Design review of a minibinder against a DUF4433 domain protein

Target, a DUF4433 domain-containing protein from Paenibacillaceae (possibly a single domain of it): MLYHFSENPDITTFVPQPVKNRPDLPSVVWAIDEEHAVNYYFPRDCPRVIYSRSEAVSSADLELFFHGSKASTIIVVESGWLEKINTVALYRYTFEDNGFELTDGTAGYYLSRQTVNPIAVEPVQQLLAKIVNAGAELRFTPNLYPIRNAVLSSTIDDYSIIRFQHAVPGG

Starting minibinder, 63 residues: MTYEELKKILKEADRMELHLYAIYYTEKYNKRTGKNIKPKISEMKRKEVIEYILKLFEELKKQ

Predicted structure:
């Protein structure tokens, strides 16, 4: 089973969508596997930096980025999003694997170039509790730029930068 | 666009968008060269995907 998260409860059909301002890139429908669904327990526009342990990470970077933590994955969000994470109405759409192609085996992303129909839709309740219970470490920071820039300059090779256009300008 | 400009874009891209760049450059390369390469990008780590895209970018500049 594959999943797509939306604040819209009324989607009956998912049509491949172009990337904003890049009509030259393929139009697709995105889905995520169950293992990585925790990365999307957030409001649609919530910017976040997600990074994970791997064999490629240097000992210095493991200490720097994971000091005091046993978590395999750290999710960093901006403090200004705490209330919306607590209150958002979020829905999980379920798809059968048919028509999707595995695109990123590390992050669990699948795509379809065809219109797909979900087989179920369910509200997602208690997002903070679900994130914590999935075993990820959730950190809040006033501004995402410092951690984003640190990750980009590091040996971390398993990271995601999501909806960063909505991050507080920091520079 | 320069190699260094593309590299910065790819390092900073949303992970989904990075993979769309990989598809785009693969299809462009196959169309221009008449080849049919289809590497298992899904098995690559982020750094490897970036390196793959940059390699195709450089090959396309030689054409």
């Amino acid at each position: 089973m594959l999943y797509h998260f939306s604040e819209n409860p009324d989607i009956t059909t998912f049509v491949p969508q172009p990337v904003k301002n890049r009509p030259d890139l393929p139009s697709v429908v995105w889905a995520i596997d169950e293992e990585h669904a925790v990365n999307y327990y957030f409001p649609r526009d919530c910017p976040r930096v997600i990074y994970s342990r791997s064999e490629a990470v240097s000992s210095a970077d493991l200490e720097l980025f994971f000091h005091g933590s046993k978590a395999s994955t750290i999710i960093v969000v901006e403090s200004g999003w705490l209330e919306k994470i607590n209150t958002v109405a979020l829905y999980r759409y379920t798809f059968e694997d048919n028509g999707f192609e595995l695109t990123d085996g590390t992050a669990g992303y699948y795509l379809s170039r065809q219109t797909v129909n979900p087989i179920a839709v369910e509200p997602v309740q208690q997002l903070l509790a679900k994130i914590v219970n999935a075993g990820a470490e959730l950190r809040f920071t006033p501004n995402l730029y410092p951690i984003r820039n640190a990750v980009l300059s590091s040996t971390i090779d398993d990271y995601s930068i999501i909806r960063f256009q909505h991050a507080v300008p920091g520079g | 666009m320069t190699y260094e400009e593309l590299k910065k874009i790819l390092k900073e891209a949303d992970r989904m968008e990075l993979h769309l760049y990989a598809i785009y450059y693969t299809e462009k390369y196959n169309k221009r060269t008449g080849k049919n390469i289809k590497p298992k990008i899904s098995e690559m780590k982020r750094k490897e995907v970036i390196e793959y895209i940059l390699k195709l970018f450089e090959e396309l500049k030689k054409q």

The site on the target combines a hydrophobic patch (Leu25, Pro26, Val28, Trp30 and Tyr109) with an acidic region (Asp104 and Asp158) and several arginines (Arg22, Arg113 and Arg148). The starting binder meets it mainly through helix 2, whose Arg15 forms salt bridges with both aspartates. All structures and effects on binding described here are a prediction model's presumably reasonable estimates, not measurements.

1. Met16→Pro and His19→Leu both alter helix 2 of the starting design. Met16 lies against the target's Trp30 and Tyr109, while His19 hydrogen-bonds to the target's Asp104 and Thr103 backbone. The variant is predicted to bind worse and is set aside. Pro16 keeps both aromatic neighbours and Leu19 touches all four target residues, but the hydrogen bonds are gone. Their loss could be responsible, as could proline's effect on the helix.

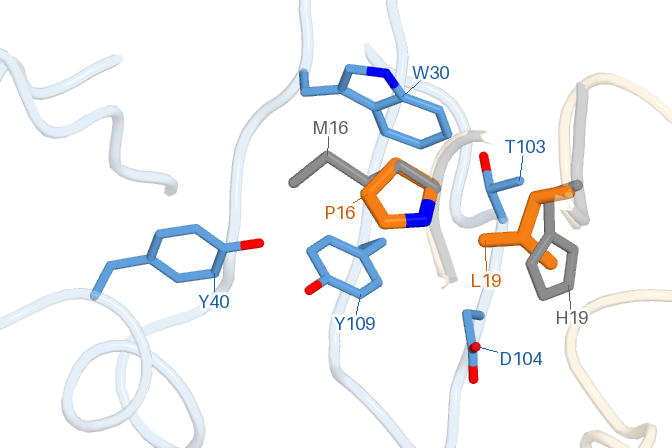
Met16→Pro and His19→Leu near target Trp30, Thr103, Asp104 and Tyr109, with old side chains in gray, new ones in orange and target residues in blue. Throughout, dashed lines are the polar contacts of just the one model drawn; the text counts only contacts that most of the models share.

2. Glu12→Met replaces a helix 1 residue salt-bridged to target Arg148, and Leu20→Tyr replaces a helix 2 residue nestled among target Leu25, Pro26, Val28 and Trp30. The modelled interaction gets much weaker, so the starting design remains the running best. Met12 only grazes the target, and Tyr20 trades target Trp30 for Val19. A bulky ring with a polar tip may suit this patch poorly, though the lost salt bridge may also matter.

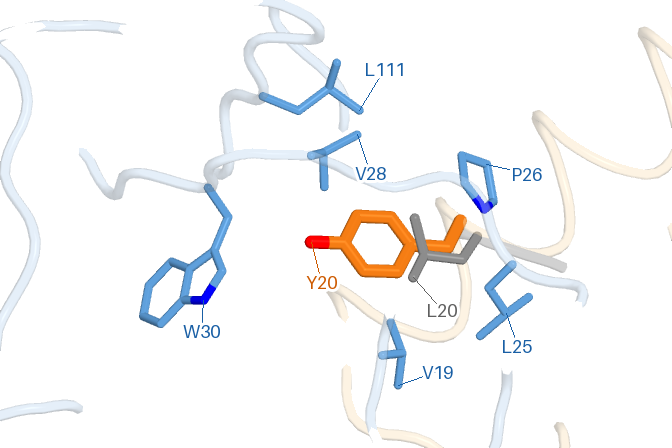
Leu20→Tyr among target Val19, Leu25, Pro26, Val28 and Trp30.

3. Tyr21→Lys removes a helix 2 ring that rests on target Arg22 and Leu25 and hydrogen-bonds to that arginine. The mutation is predicted to be tolerated, but is not adopted. Lys21 gives up those contacts and puts a positive charge near Arg22. The contacts do not explain why this costs so little.

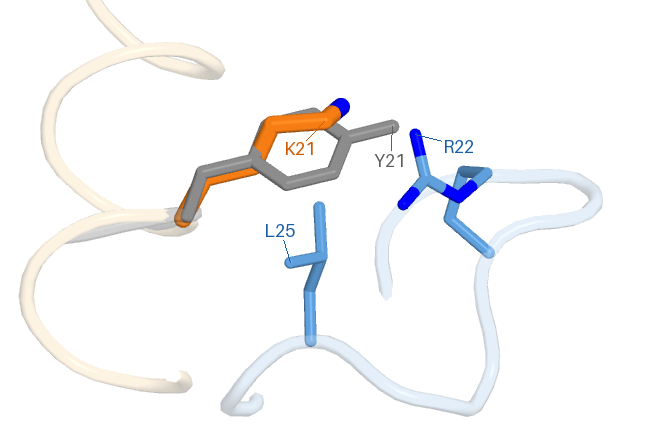
Tyr21→Lys beside target Arg22 and Leu25.

4. Ser42→Glu falls in a binder loop, where serine touches target Leu102 and Thr103 and shares a backbone-to-backbone hydrogen bond with target Gly105. The variant ranks about level with the running best, which stays unchanged. Glutamate preserves all these contacts, suggesting that the main chain matters more here than the side chain.

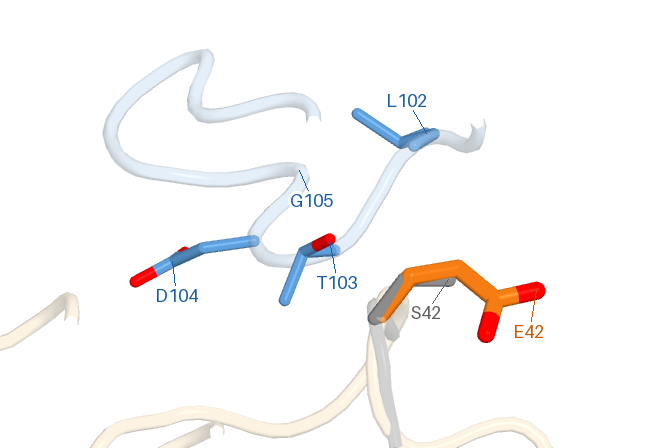
Ser42→Glu alongside target Leu102, Thr103 and Gly105.

5. His19→Lys changes the histidine that hydrogen-bonds to the target's Asp104 and Thr103 backbone. This is predicted to boost binding, and the variant becomes the running best. Lys19 keeps the bond to Thr103 and forms a salt bridge with Asp104, which probably prefers a full positive charge to a mostly neutral histidine. Elsewhere, binder Arg15 and Lys45 gain hydrogen bonds to target Ser160 and Thr106, respectively. Meanwhile, binder Lys11 loses its bond to target Tyr159, Glu12 its salt bridge, and Ile23 its packing against target Pro26.

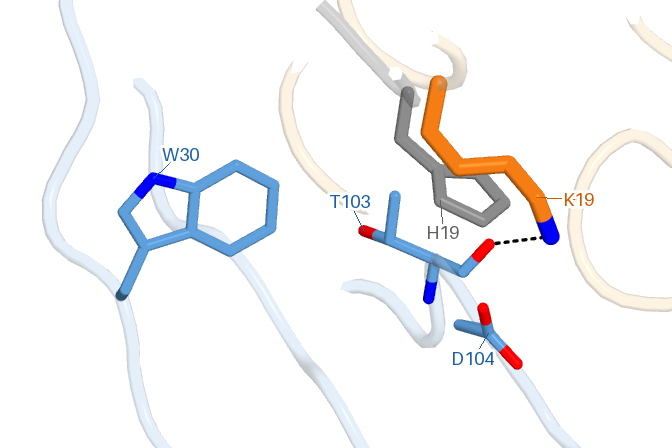
His19→Lys with target Trp30, Thr103 and Asp104.

6. Ile23→Asp affects a helix 2 residue that now only brushes target Pro26, Leu111 and Arg113. It is predicted to be severely damaging and is dropped. Asp23 forms a salt bridge with Arg113 but also sits near the target's negatively charged Glu101. Binder Arg15 and Lys19 lose hydrogen bonds, although helix 1 regains some contacts. Charge repulsion and aspartate's low helix propensity plausibly outweigh the new ion pair.

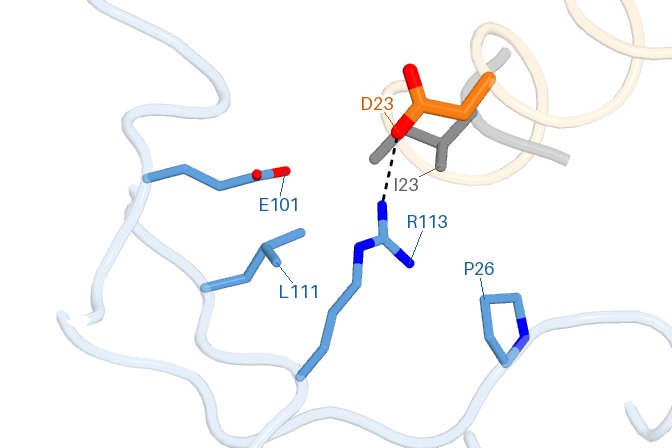
Ile23→Asp near target Pro26, Glu101, Leu111 and Arg113.

7. Ile9→Phe enlarges a helix 1 residue that has no consistent contact with the target. Predicted binding hardly changes, and the running best keeps isoleucine. Phe9 reaches target Arg22, and binder Glu12 recovers its salt bridge with target Arg148, but these contacts appear to add little.

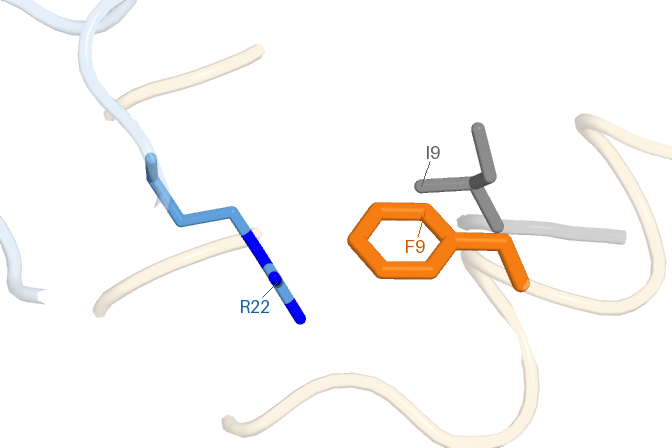
Ile9→Phe and target Arg22.

8. Ser42→Tyr puts a ring on the loop residue that meets target Leu102, Thr103 and Gly105. The modelled interaction is about as strong as before, so serine stays. Like glutamate, tyrosine retains both the packing and the main-chain hydrogen bond, as expected if this contact is largely indifferent to the side chain.

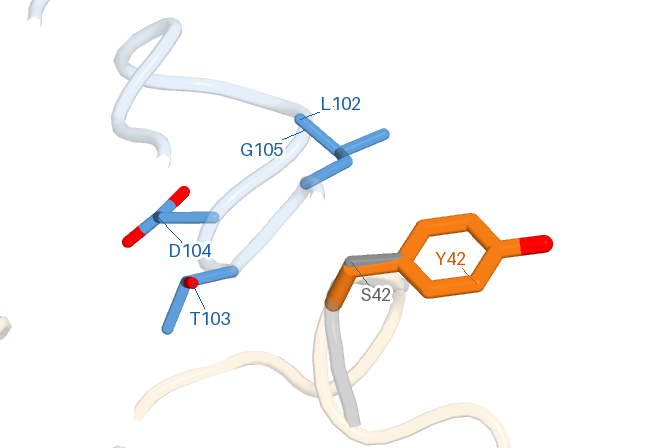
Ser42→Tyr alongside target Leu102, Thr103 and Gly105.

9. Met16→Val comes with Arg46→Leu in helix 3. Met16 contacts target Trp30 and Tyr109, while Arg46 leans on target Tyr159 and hydrogen-bonds to it. Together they are predicted to be tolerated, and neither is carried forward. Both new residues keep the packing, but Leu46 cannot make the hydrogen bond. Binder Lys19 also loses its bond to target Thr103, while binder Glu17 gains contact with target Val19. Neither long side chain seems essential.

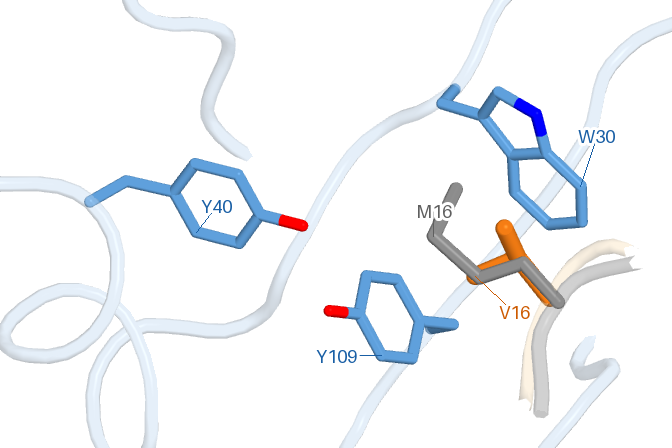
Met16→Val with target Trp30, Tyr40 and Tyr109.

10. Lys19→Arg exchanges the basic residue that binds the target's Asp104 and Thr103 backbone for another. The ranking is essentially unchanged, and lysine is retained. Arg19 makes the same salt bridge and hydrogen bond, which suggests that a long, positively charged side chain matters more than its exact shape.

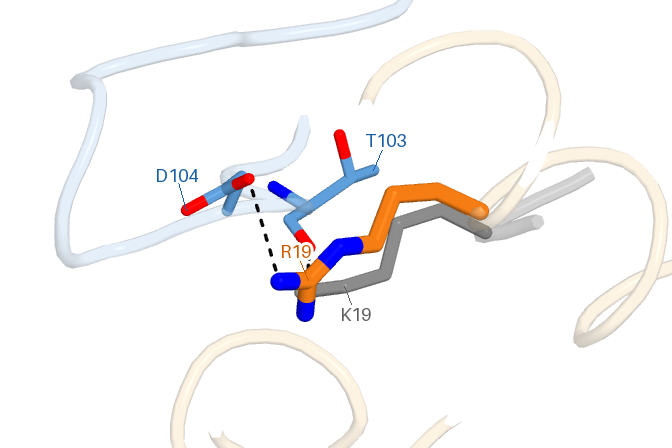
Lys19→Arg beside target Thr103 and Asp104.

11. Glu17→Arg and Glu27→Arg reverse two charges on helix 2. In the running best, these glutamates form salt bridges with target Arg22 and Arg113, respectively. The pair is predicted to diminish binding and is discarded. Arg17 makes only glancing contacts, and Arg27 sits close to Arg113. Replacing attraction with repulsion is the likely cause, though the share of each mutation is unknown.

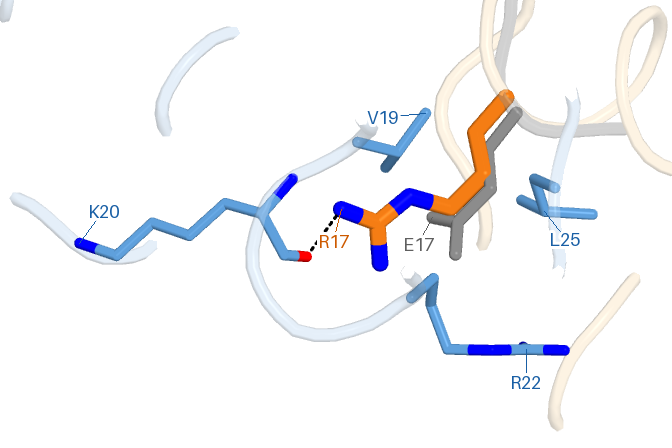
Glu17→Arg near target Val19, Lys20, Arg22 and Leu25.

12. Leu20→Phe changes the leucine in the hydrophobic patch, and Lys45→Glu changes a loop residue hydrogen-bonded to target Thr106. This variant ranks far lower and is not kept. Phe20 retains leucine's partners and adds target Val19 and Leu111, while binder Tyr24 loses touch with target Asp24. Glu45 loses the hydrogen bond and lies near target Asp157. Crowding by the ring, repulsion between the acids, or both could account for the drop.

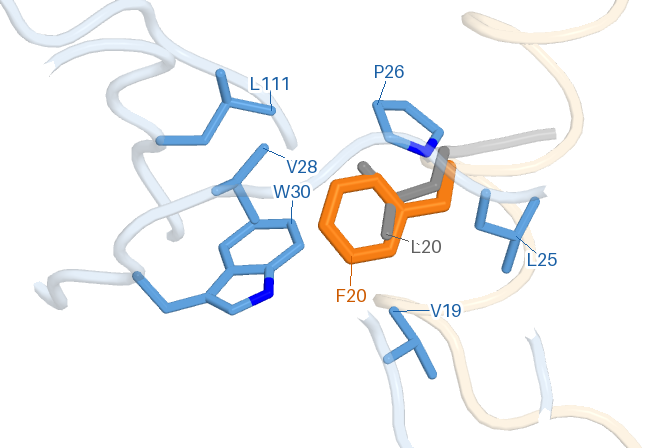
Leu20→Phe among target Val19, Leu25, Pro26, Val28, Trp30 and Leu111.

13. Ile9→Phe is now combined with Lys19→Val. Ile9 has no regular target partner, whereas Lys19 engages target Thr103 and Asp104. Predicted binding falls sharply, and the running best stands. Phe9 makes no lasting contact this time, and Val19 touches target Trp30 and Thr103 without either of lysine's polar bonds. Since Ile9→Phe alone is tolerated, valine is the probable cause: it is short, uncharged and poorly suited to a helix.

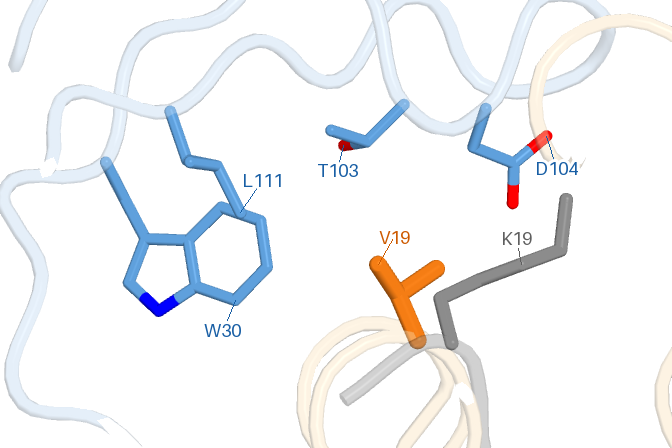
Lys19→Val with target Trp30, Thr103, Asp104 and Leu111.

14. Ile9→Val trims the same non-contacting residue, and Tyr24→Phe removes the hydroxyl from a helix 2 ring lying against target Asp24 and Leu25. The predicted effect is neutral, and neither mutation is adopted. Val9 just skims target Arg22, while Phe24 keeps both of tyrosine's partners, so the hydroxyl appears dispensable.

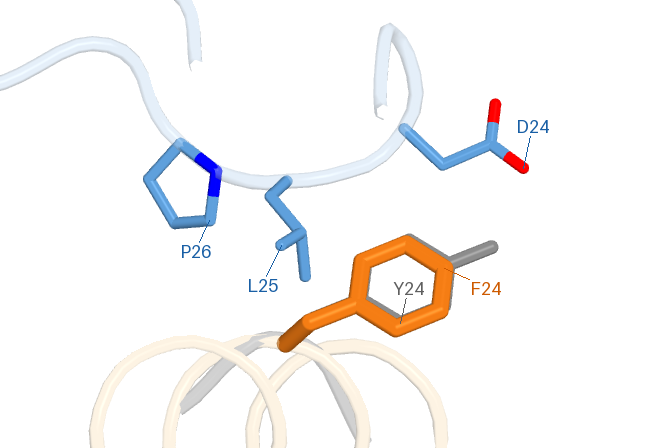
Tyr24→Phe beside target Asp24, Leu25 and Pro26.

15. Ala13→Val, in the loop before helix 2, accompanies Met16→Gln. Ala13 makes no stable target contact, and Met16 sits against target Trp30 and Tyr109. The combination is predicted to be advantageous and becomes the running best. Gln16 keeps the aromatic contacts and adds a hydrogen bond to target Tyr40, while Val13 still has no steady partner. Binder Glu17 and Ile23 also settle against target Leu25 and Pro26, respectively. An amide that both packs and bonds is a plausible explanation, but valine could contribute by shaping the loop.

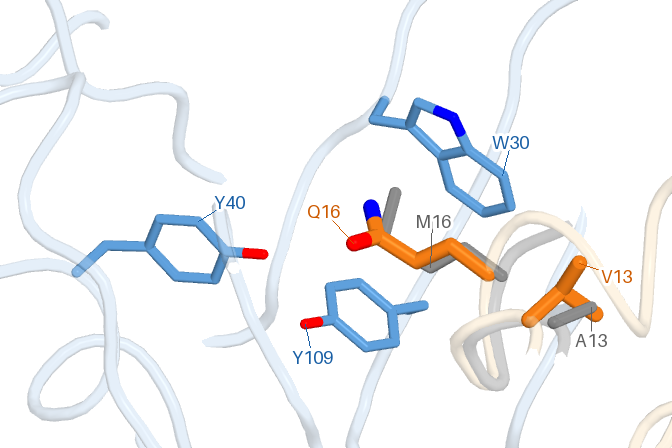
Ala13→Val and Met16→Gln with target Trp30, Tyr40 and Tyr109.

16. Glu17→Asp shortens a residue that now rests on target Val19 and Leu25. The variant ranks about the same, so glutamate stays. Asp17 forms a salt bridge with target Arg22 and binder Leu20 regains contact with target Pro26, while binder Gln16 loses its bond to target Tyr40. These changes may offset each other, or that bond may be worth little by itself.

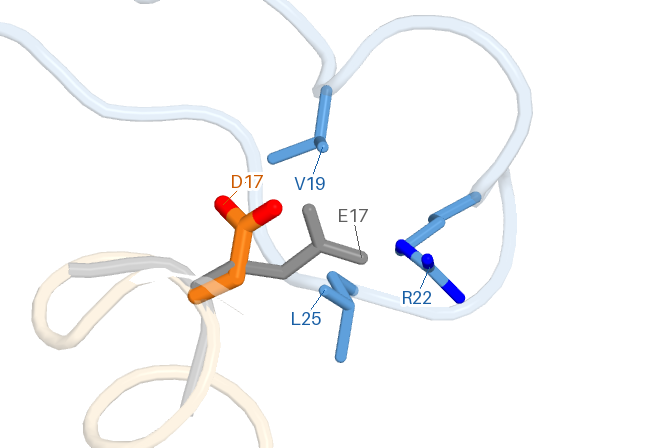
Glu17→Asp near target Val19, Arg22 and Leu25.

The best design overall is variant 15, carrying Ala13→Val, Met16→Gln and His19→Lys. It is predicted to bind far better than the starting design, and its interface is modelled with confidence.

Final sequence: MTYEELKKILKEVDRQELKLYAIYYTEKYNKRTGKNIKPKISEMKRKEVIEYILKLFEELKKQ

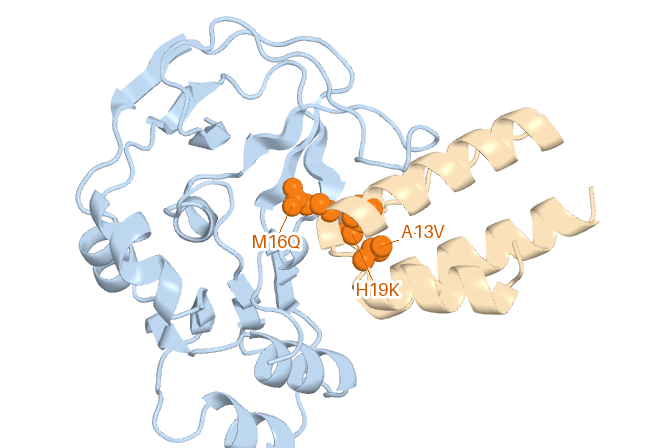
The final complex, with the target in pale blue, the binder in pale orange and the side chains that differ from the start as orange spheres.

The predictions favor a binder whose helix 2 presents positive charge to the target's acidic region and compact hydrophobic side chains to the neighbouring patch. The clearest preference is for lysine or arginine at binder position 19, facing target Asp104. Binder Arg15 bridges target Asp104 and Asp158 and looks central, although no variant tests it. Glutamine at position 16, against target Trp30, Tyr40 and Tyr109, is favored together with valine at 13. Leucine at 20 and isoleucine at 23 fare best among the residues tried, and acids at 17 and 27 suit the nearby target arginines. Binder positions 9, 21, 24, 42 and 46 accept the substitutions tried.

The predictions argue against aspartate at binder position 23 and an aliphatic residue at 19. With less certainty, because each is seen only alongside another mutation, they also disfavor aromatic rings at 20, arginines at 17 and 27, proline at 16, methionine at 12 and glutamate at 45.